# Replacements in a minibinder against a Chloroflexota N-acetyltransferase

A tryptophan in a proline-rich loop near the C terminus is the landmark of this site on an N-acetyltransferase from Chloroflexota. A 65-residue minibinder was modeled against it, with two helices facing the target. All structures and effects on binding described here were computed, and none was tested experimentally.

Target sequence: MPPRDMIVPLLTLPDWTAAAARAGTGGVRVRRAHPWDLSPARAFAERYFTRGWADELSCAWARTPISAFLAVDGPEIVGFAAYDCAHPGVFGPTGVRPDRRGRGIGAALLLRCLHDMRARGYLYGIIGAVGPAAFYEKVCGALLLPEHWPSYVTDGG

Starting binder: MMSREEKLRRILRDYLIILRDLVEKFGGGDFEEAVEALIKYASKKFGVPEEEVERLIRELEQEMR

Here is the predicted structure of the unmutated complex.
């Protein structure tokens, strides 16, 4: 079965600064990617996830401003999230280093991206090829689209 | 602070708008099928029977035309 997509309204999002503050208690800061972050961000995505995700993530550097955000612990990247990679209005890819999960980093990255999508003028976001639907439902109120709905990431919409 | 019912109506209205736009702009999906998913989601989230969610959706659709 192909992965399923979710949809999220952007006008009623939880405040991302609270989620960022929670992540910050562990020394992790969420910020927009700089141009020079491209190579280290790709390396991180490839190491902990896949080459395909690294390629997809790199598409965010074609946007102005860059449509990718990094979670950093000092100089070290520990997570990322991006949008406008596979298609306009689509959130993804996103990931947090496995040993850093459960500390609010993923939620901070997600909400920062969704708020940036809102600031760019989107009314809703599509969360593509979703893994953990429950996470998105809880953090941003996303709705899982019906099972046979076309995947906007894999089908090329 | 909004009441539970007002929160439900606001969420349903927001979703009806964006689901309509999604089907129109991106294609491939059926609006009524997406509404069925919304009914289940909202019923579970707010602890309200699905038939009550459906009734509210009908009212909202009339208001929104």

The binder's first helix lay along target I7, P9 and Y124, while its second met target L143, P146, H148 and the tryptophan, W149. Each step changed the running best and was compared with it. Residues belong to the binder unless marked as the target's.

## Step 1: E33→V + L38→F

In the second helix, E33 rested against target P146 and hydrogen-bonded to target H148, while L38 grazed target L143. Introduced into this binder, the pair was a large predicted setback for binding. The variant could not be placed reliably on the target, so its contacts were unknown. Valine cannot make glutamate's hydrogen bond, which may have contributed.

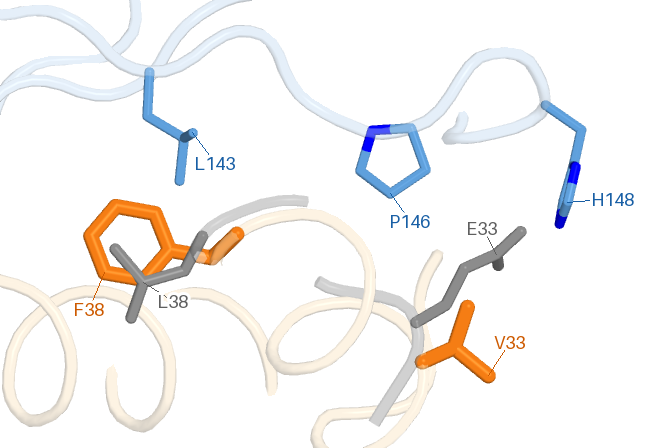
E33→V + L38→F, laid onto the earlier pose near target L143, P146 and H148, with old side chains gray, new ones orange and target residues blue. In every panel, a dashed line is a polar contact in that particular model; the text goes by what most predictions agree on, which may be fewer bonds.

## Step 2: D21→V + Y41→W

D21, in the first helix, hydrogen-bonded to target Y124. Y41, in the second, leaned on target L143 and bonded to the backbone of target G141. These replacements were expected to lower affinity sharply. V21 made no lasting contact, and W41 lay against target E137, G141 and L143 without a hydrogen bond. Either lost bond could have mattered.

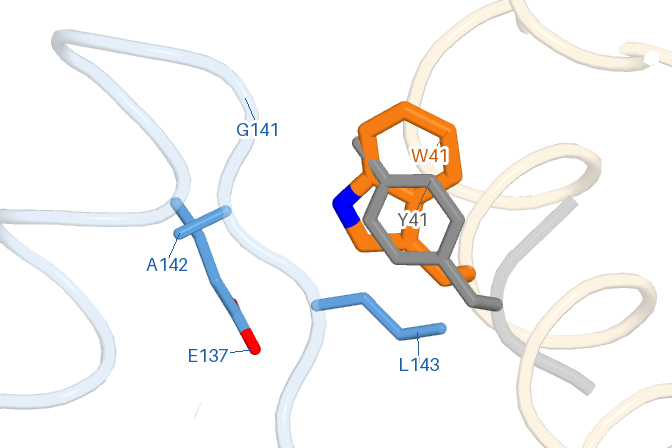
Y41→W beside target E137, G141, A142 and L143.

## Step 3: E33→V

The glutamate touching target P146 and H148 was now replaced alone. In the models, this appeared to compromise binding severely. V33 kept only target P146, and Y15 lost its bonds to the backbone of target I7 and L143. A short nonpolar side chain probably could not serve the histidine, and this replacement alone could account for the loss in step 1.

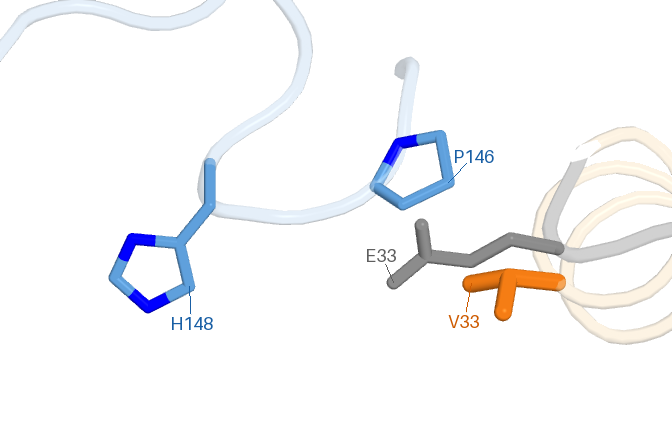
E33→V beside target P146 and H148.

## Step 4: E33→D + Y41→R

This step examined the residues bonded to target H148 and G141, respectively. Predicted binding was diminished. D33 only brushed target P146, while R41 touched target E137 and L143 and bonded to the backbone of target G141 and A142. Aspartate kept the charge but seemed too short to reach the histidine, although arginine's share in the result was unknown.

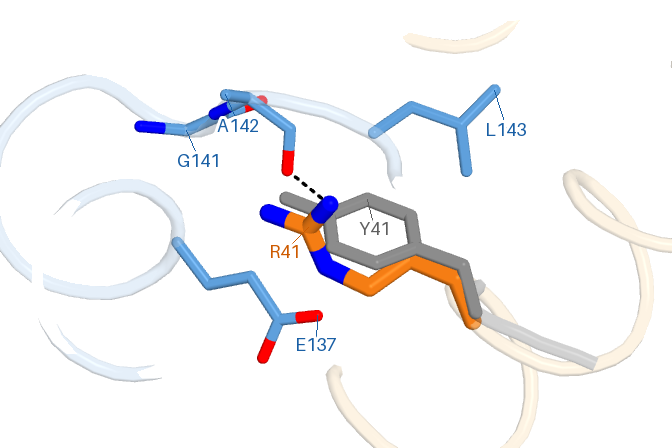
Y41→R beside target E137, G141, A142 and L143.

## Step 5: F26→M + L38→R

F26, at the end of the first helix, sat against target Y124, I126 and Y152, and L38 lay at the edge of target L143. Predicted affinity was badly compromised, and no dependable binding arrangement emerged. A charge beside the target's leucine may have been unfavorable, but there were no contacts to confirm this.

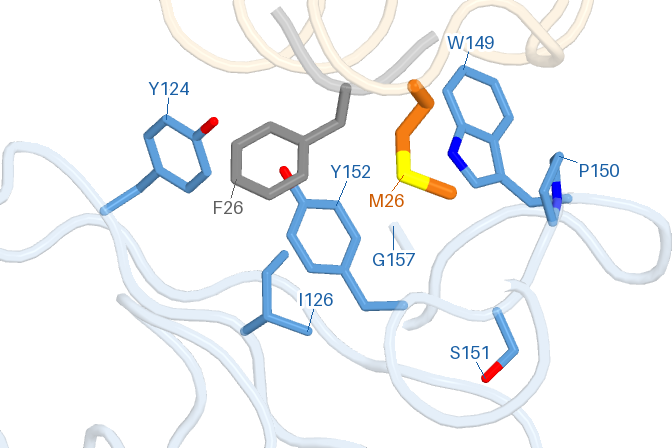
F26→M near target Y124, I126, W149, P150, S151, Y152 and G157.

## Step 6: I18→S

I18, midway along the first helix, touched target I7, P9 and Y124. Serine here was a predicted improvement for binding and entered the running best. S18 still met target I7 and Y124, while I11 reached target T12, and D14 gained target P9 and a bond to the backbone of target L11. Some contacts of Y15 and F26 were lost. The smaller side chain may have let the start of the helix settle against the target's N-terminal loop.

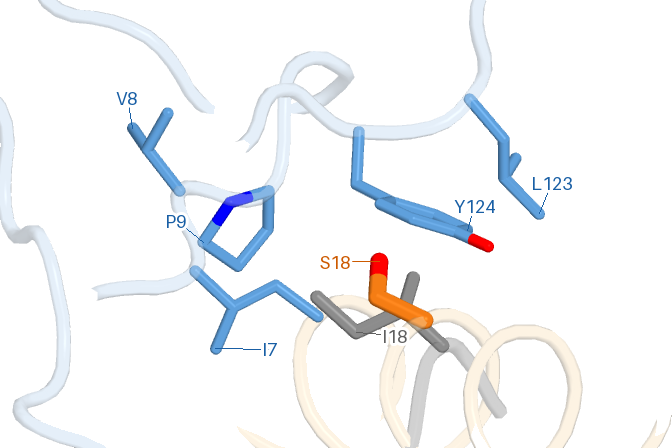
I18→S among target I7, V8, P9, L123 and Y124.

## Step 7: D14→E

D14 now nestled against target P9, L11 and T12, hydrogen-bonding to the last two. Glutamate was expected to leave affinity about intact and was not kept. E14 touched only target L11, which suggested that the aspartate's bonds contributed little on balance.

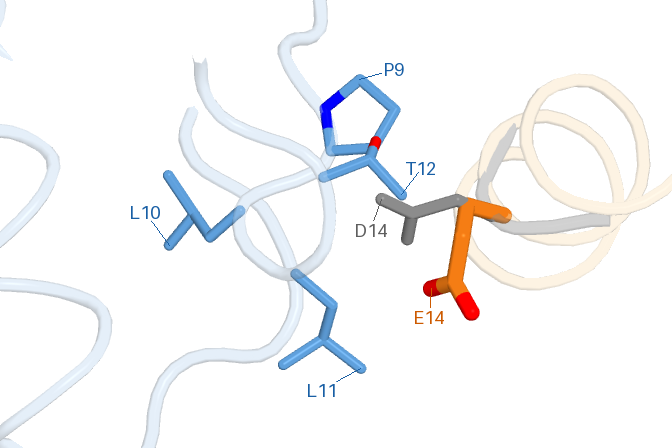
D14→E beside target P9, L10, L11 and T12.

## Step 8: Y15→F + F26→S

Y15 lay against target P9 and L143 and bonded to the backbone of target G141. F26 by now touched target Y152 and G157. In the models, the pair appeared to boost binding, and both replacements were carried forward. F15 kept the nonpolar contacts, S26 had no stable partner, and Y41 switched its backbone bond from target E137 to G141. Removing the hydroxyl at 15 may have freed that site for Y41, but neither replacement was tested alone.

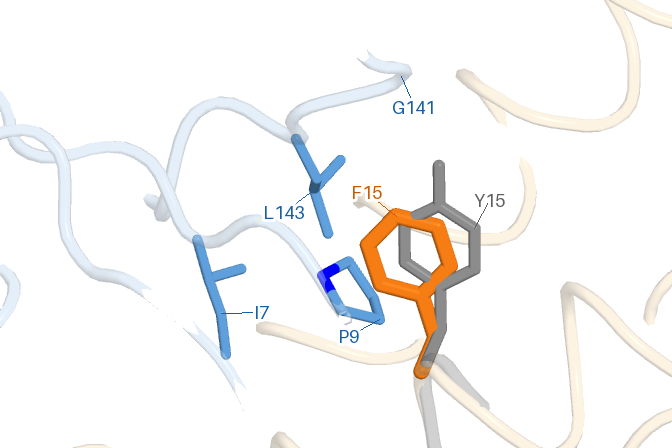
Y15→F among target I7, P9, G141 and L143.

## Step 9: G28→Y + Y41→Q

G28, in the loop between the helices, skimmed target W149 and P150. Y41 lay on target E137, G141 and L143. Modeled binding was essentially unaffected, and the running best stood. Y28 spread over target W149, P150, Y152 and G156, and Q41 bonded to the backbone of target A142. L22 lost target W149 and L38 lost target L143, perhaps offsetting the gains.

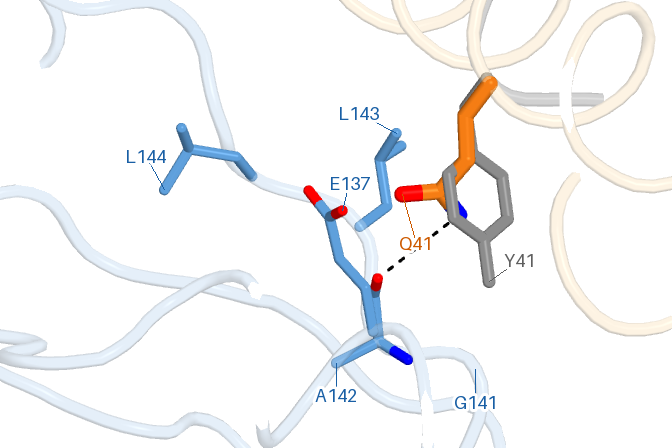
Y41→Q beside target E137, G141, A142, L143 and L144.

## Step 10: I17→F + K25→L

These first-helix residues made only glancing contact, I17 with target L123 and K25 with target Y124. Predicted affinity was compromised. F17 settled on target L123, while L25 remained peripheral. The contacts did not explain the decline.

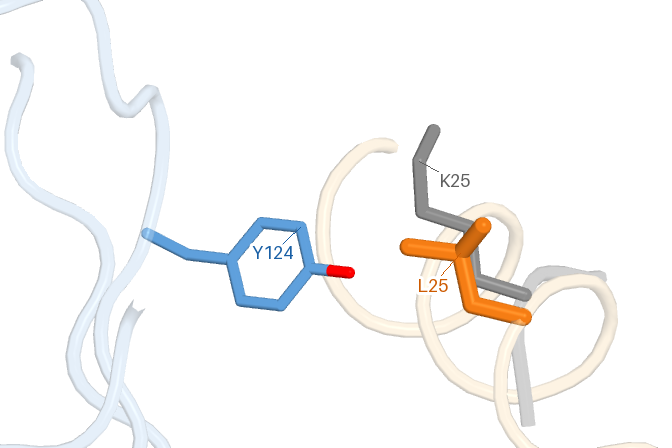
K25→L near target Y124.

## Step 11: G28→Y

The loop glycine near target W149 and P150 was replaced alone. This was a neutral change for predicted binding and was not adopted. Y28 met target P150 and G156, and E33 gained bonds to target H148 and W149. As in step 9, L22 lost target W149, so the ring may have traded one contact for another.

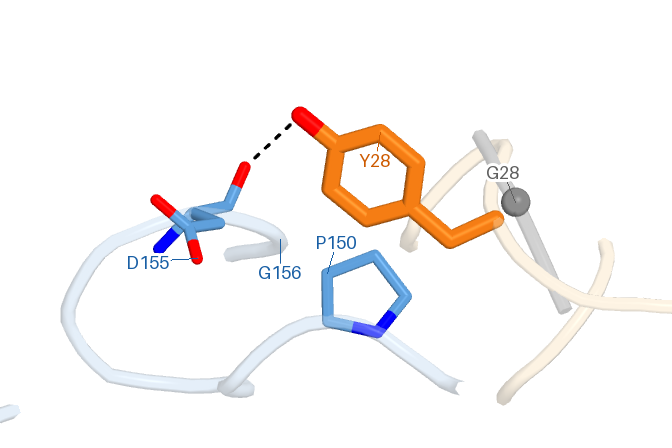
G28→Y near target P150, D155 and G156.

## Step 12: S26→I + G28→Y

S26 had no lasting contact, and G28 only skirted target W149 and P150. The pair was expected to raise affinity and became part of the running best. Y28 covered target W149, P150, Y152 and G156 and bonded to the backbone of target P150. I26 lightly touched target Y124, Y152, G156 and G157. Since the tyrosine alone had been neutral, isoleucine seemed to supply the difference, perhaps by positioning the ring.

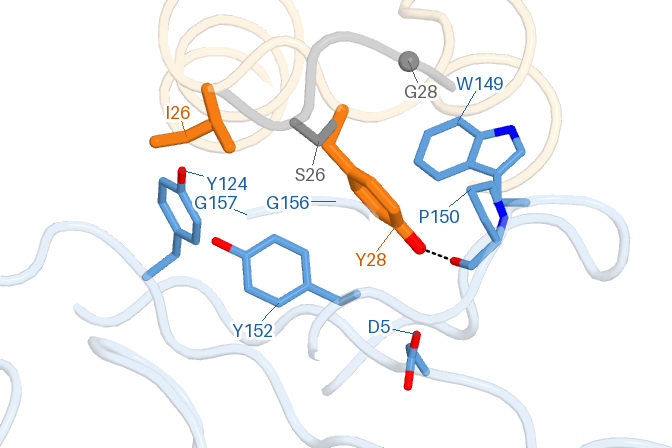
S26→I + G28→Y near target D5, Y124, W149, P150, Y152, G156 and G157.

## Step 13: D30→W + Y41→E

D30, in the loop, grazed target W149. Y41 touched target E137, A142 and L143 and bonded to the backbone of target G141. In the models, the pair appeared to compromise binding heavily. The binder shifted, W30 only brushed target E147 and H148, and Y28 lost target W149 and P150. E41 sat close to target E137, making charge repulsion a plausible cause, although the bulky tryptophan could also have contributed.

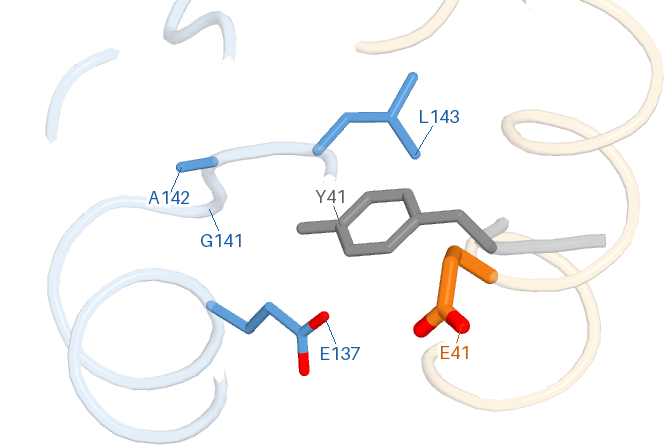
Y41→E beside target E137, G141, A142 and L143.

## Step 14: D14→M

This step returned to the aspartate bonded to target L11 and T12. Predicted binding was about unaffected, and methionine was not retained. M14 lay against target P9, L11 and T12 without hydrogen bonds, again suggesting that those bonds were dispensable.

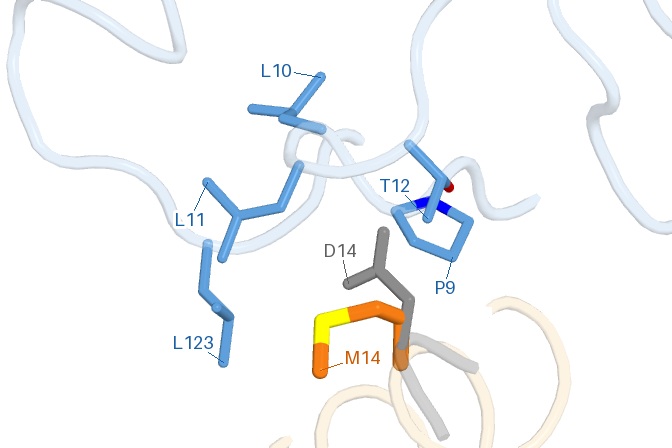
D14→M among target P9, L10, L11, T12 and L123.

## Step 15: D14→W + F15→I

D14 touched target P9, L11 and T12, and its neighbor F15 bridged target P9 and L143. Predicted affinity fell steeply. W14 reached target L123 and bonded to its backbone, I15 lost target L143, and distant Y28 lost target W149 and Y152. Added bulk at 14 or lost reach at 15 may have unseated the helix.

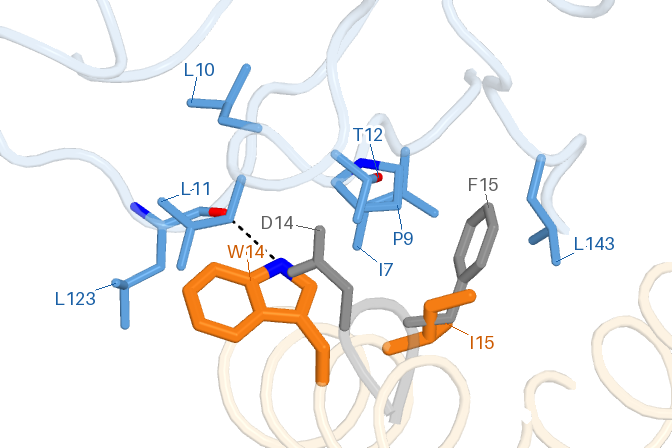
D14→W + F15→I among target I7, P9, L10, L11, T12, L123 and L143.

## Step 16: Y41→Q

The tyrosine spanning target E137 and G141 to L143 was replaced alone. Glutamine was a neutral change for predicted binding and was not kept. Q41 touched target L143 and bonded to the backbone of target L144, while K45 bonded to the backbone of target E137. An uncharged hydrogen-bonding side chain apparently could stand in for the ring.

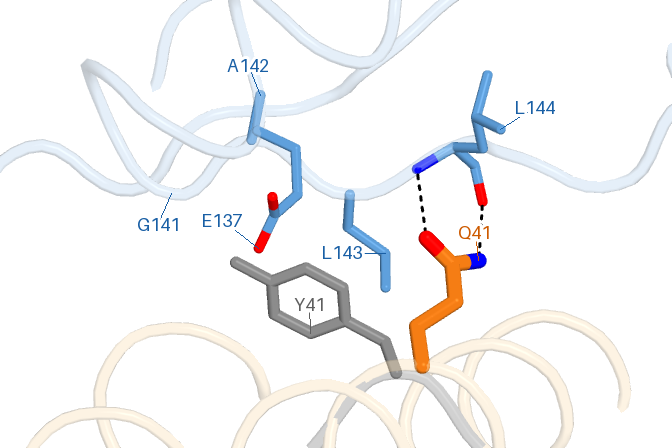
Y41→Q beside target E137, G141, A142, L143 and L144.

## Step 17: Y28→W + E33→K

Y28 covered target W149, P150, Y152 and G156, and E33 bonded to target H148 and W149. The pair was expected to lower affinity. W28 kept only target P150, and K33 met only target P146. Lysine cannot accept hydrogen bonds as glutamate does, which fitted the earlier results at 33, but the reduced contact at 28 could also have mattered.

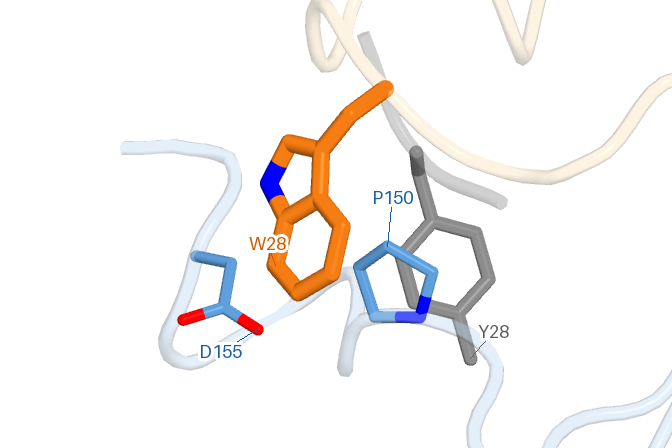
Y28→W near target P150 and D155, with the old binder laid onto the new pose.

## Step 18: Y28→M + K45→N

Y28 lay across the target's tryptophan loop and bonded to the backbone of target P150. K45, in the second helix, skimmed target E137 and G141. In the models, the pair appeared to compromise binding. M28 kept target P150 and Y152 but lost target W149, G156 and the bond, while N45 bonded to target E137. Losing the tyrosine was a likely cause, though it was not isolated.

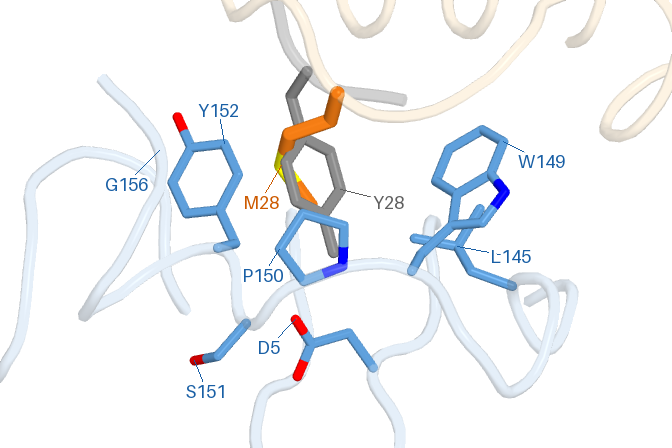
Y28→M among target D5, L145, W149, P150, S151, Y152 and G156.

## The best design and what the target favored

The best design came from step 12 and differed from the start by Y15→F + I18→S + F26→I + G28→Y. It was predicted to bind far better than the starting binder, with a confidently modeled interface.

Final binder: MMSREEKLRRILRDFLISLRDLVEKIGYGDFEEAVEALIKYASKKFGVPEEEVERLIRELEQEMR

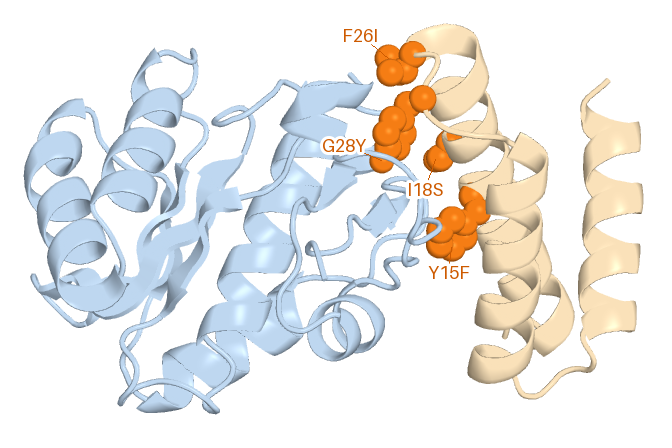
The final complex, with the target pale blue, the binder pale orange and side chains that differ from the start as orange spheres.

Along the first helix, the predictions favored a small residue at 18 and were consistent with a phenyl ring at 15 bridging target P9 and L143. D21 and L22 held target Y124 in the final model, while position 14 tolerated aspartate, glutamate or methionine. At the tryptophan loop, the models favored tyrosine at 28 paired with isoleucine at 26, and glutamate at 33 to reach target H148 and W149. Position 41 suited tyrosine or glutamine, both uncharged and able to bond to the target's backbone.

The clearest thing to avoid was losing E33, since every variant without it was predicted to bind worse. On evidence from paired replacements only, the predictions also argued against an acid at 41 beside target E137, replacing L38, and combining a bulky residue at 14 with a shorter one at 15.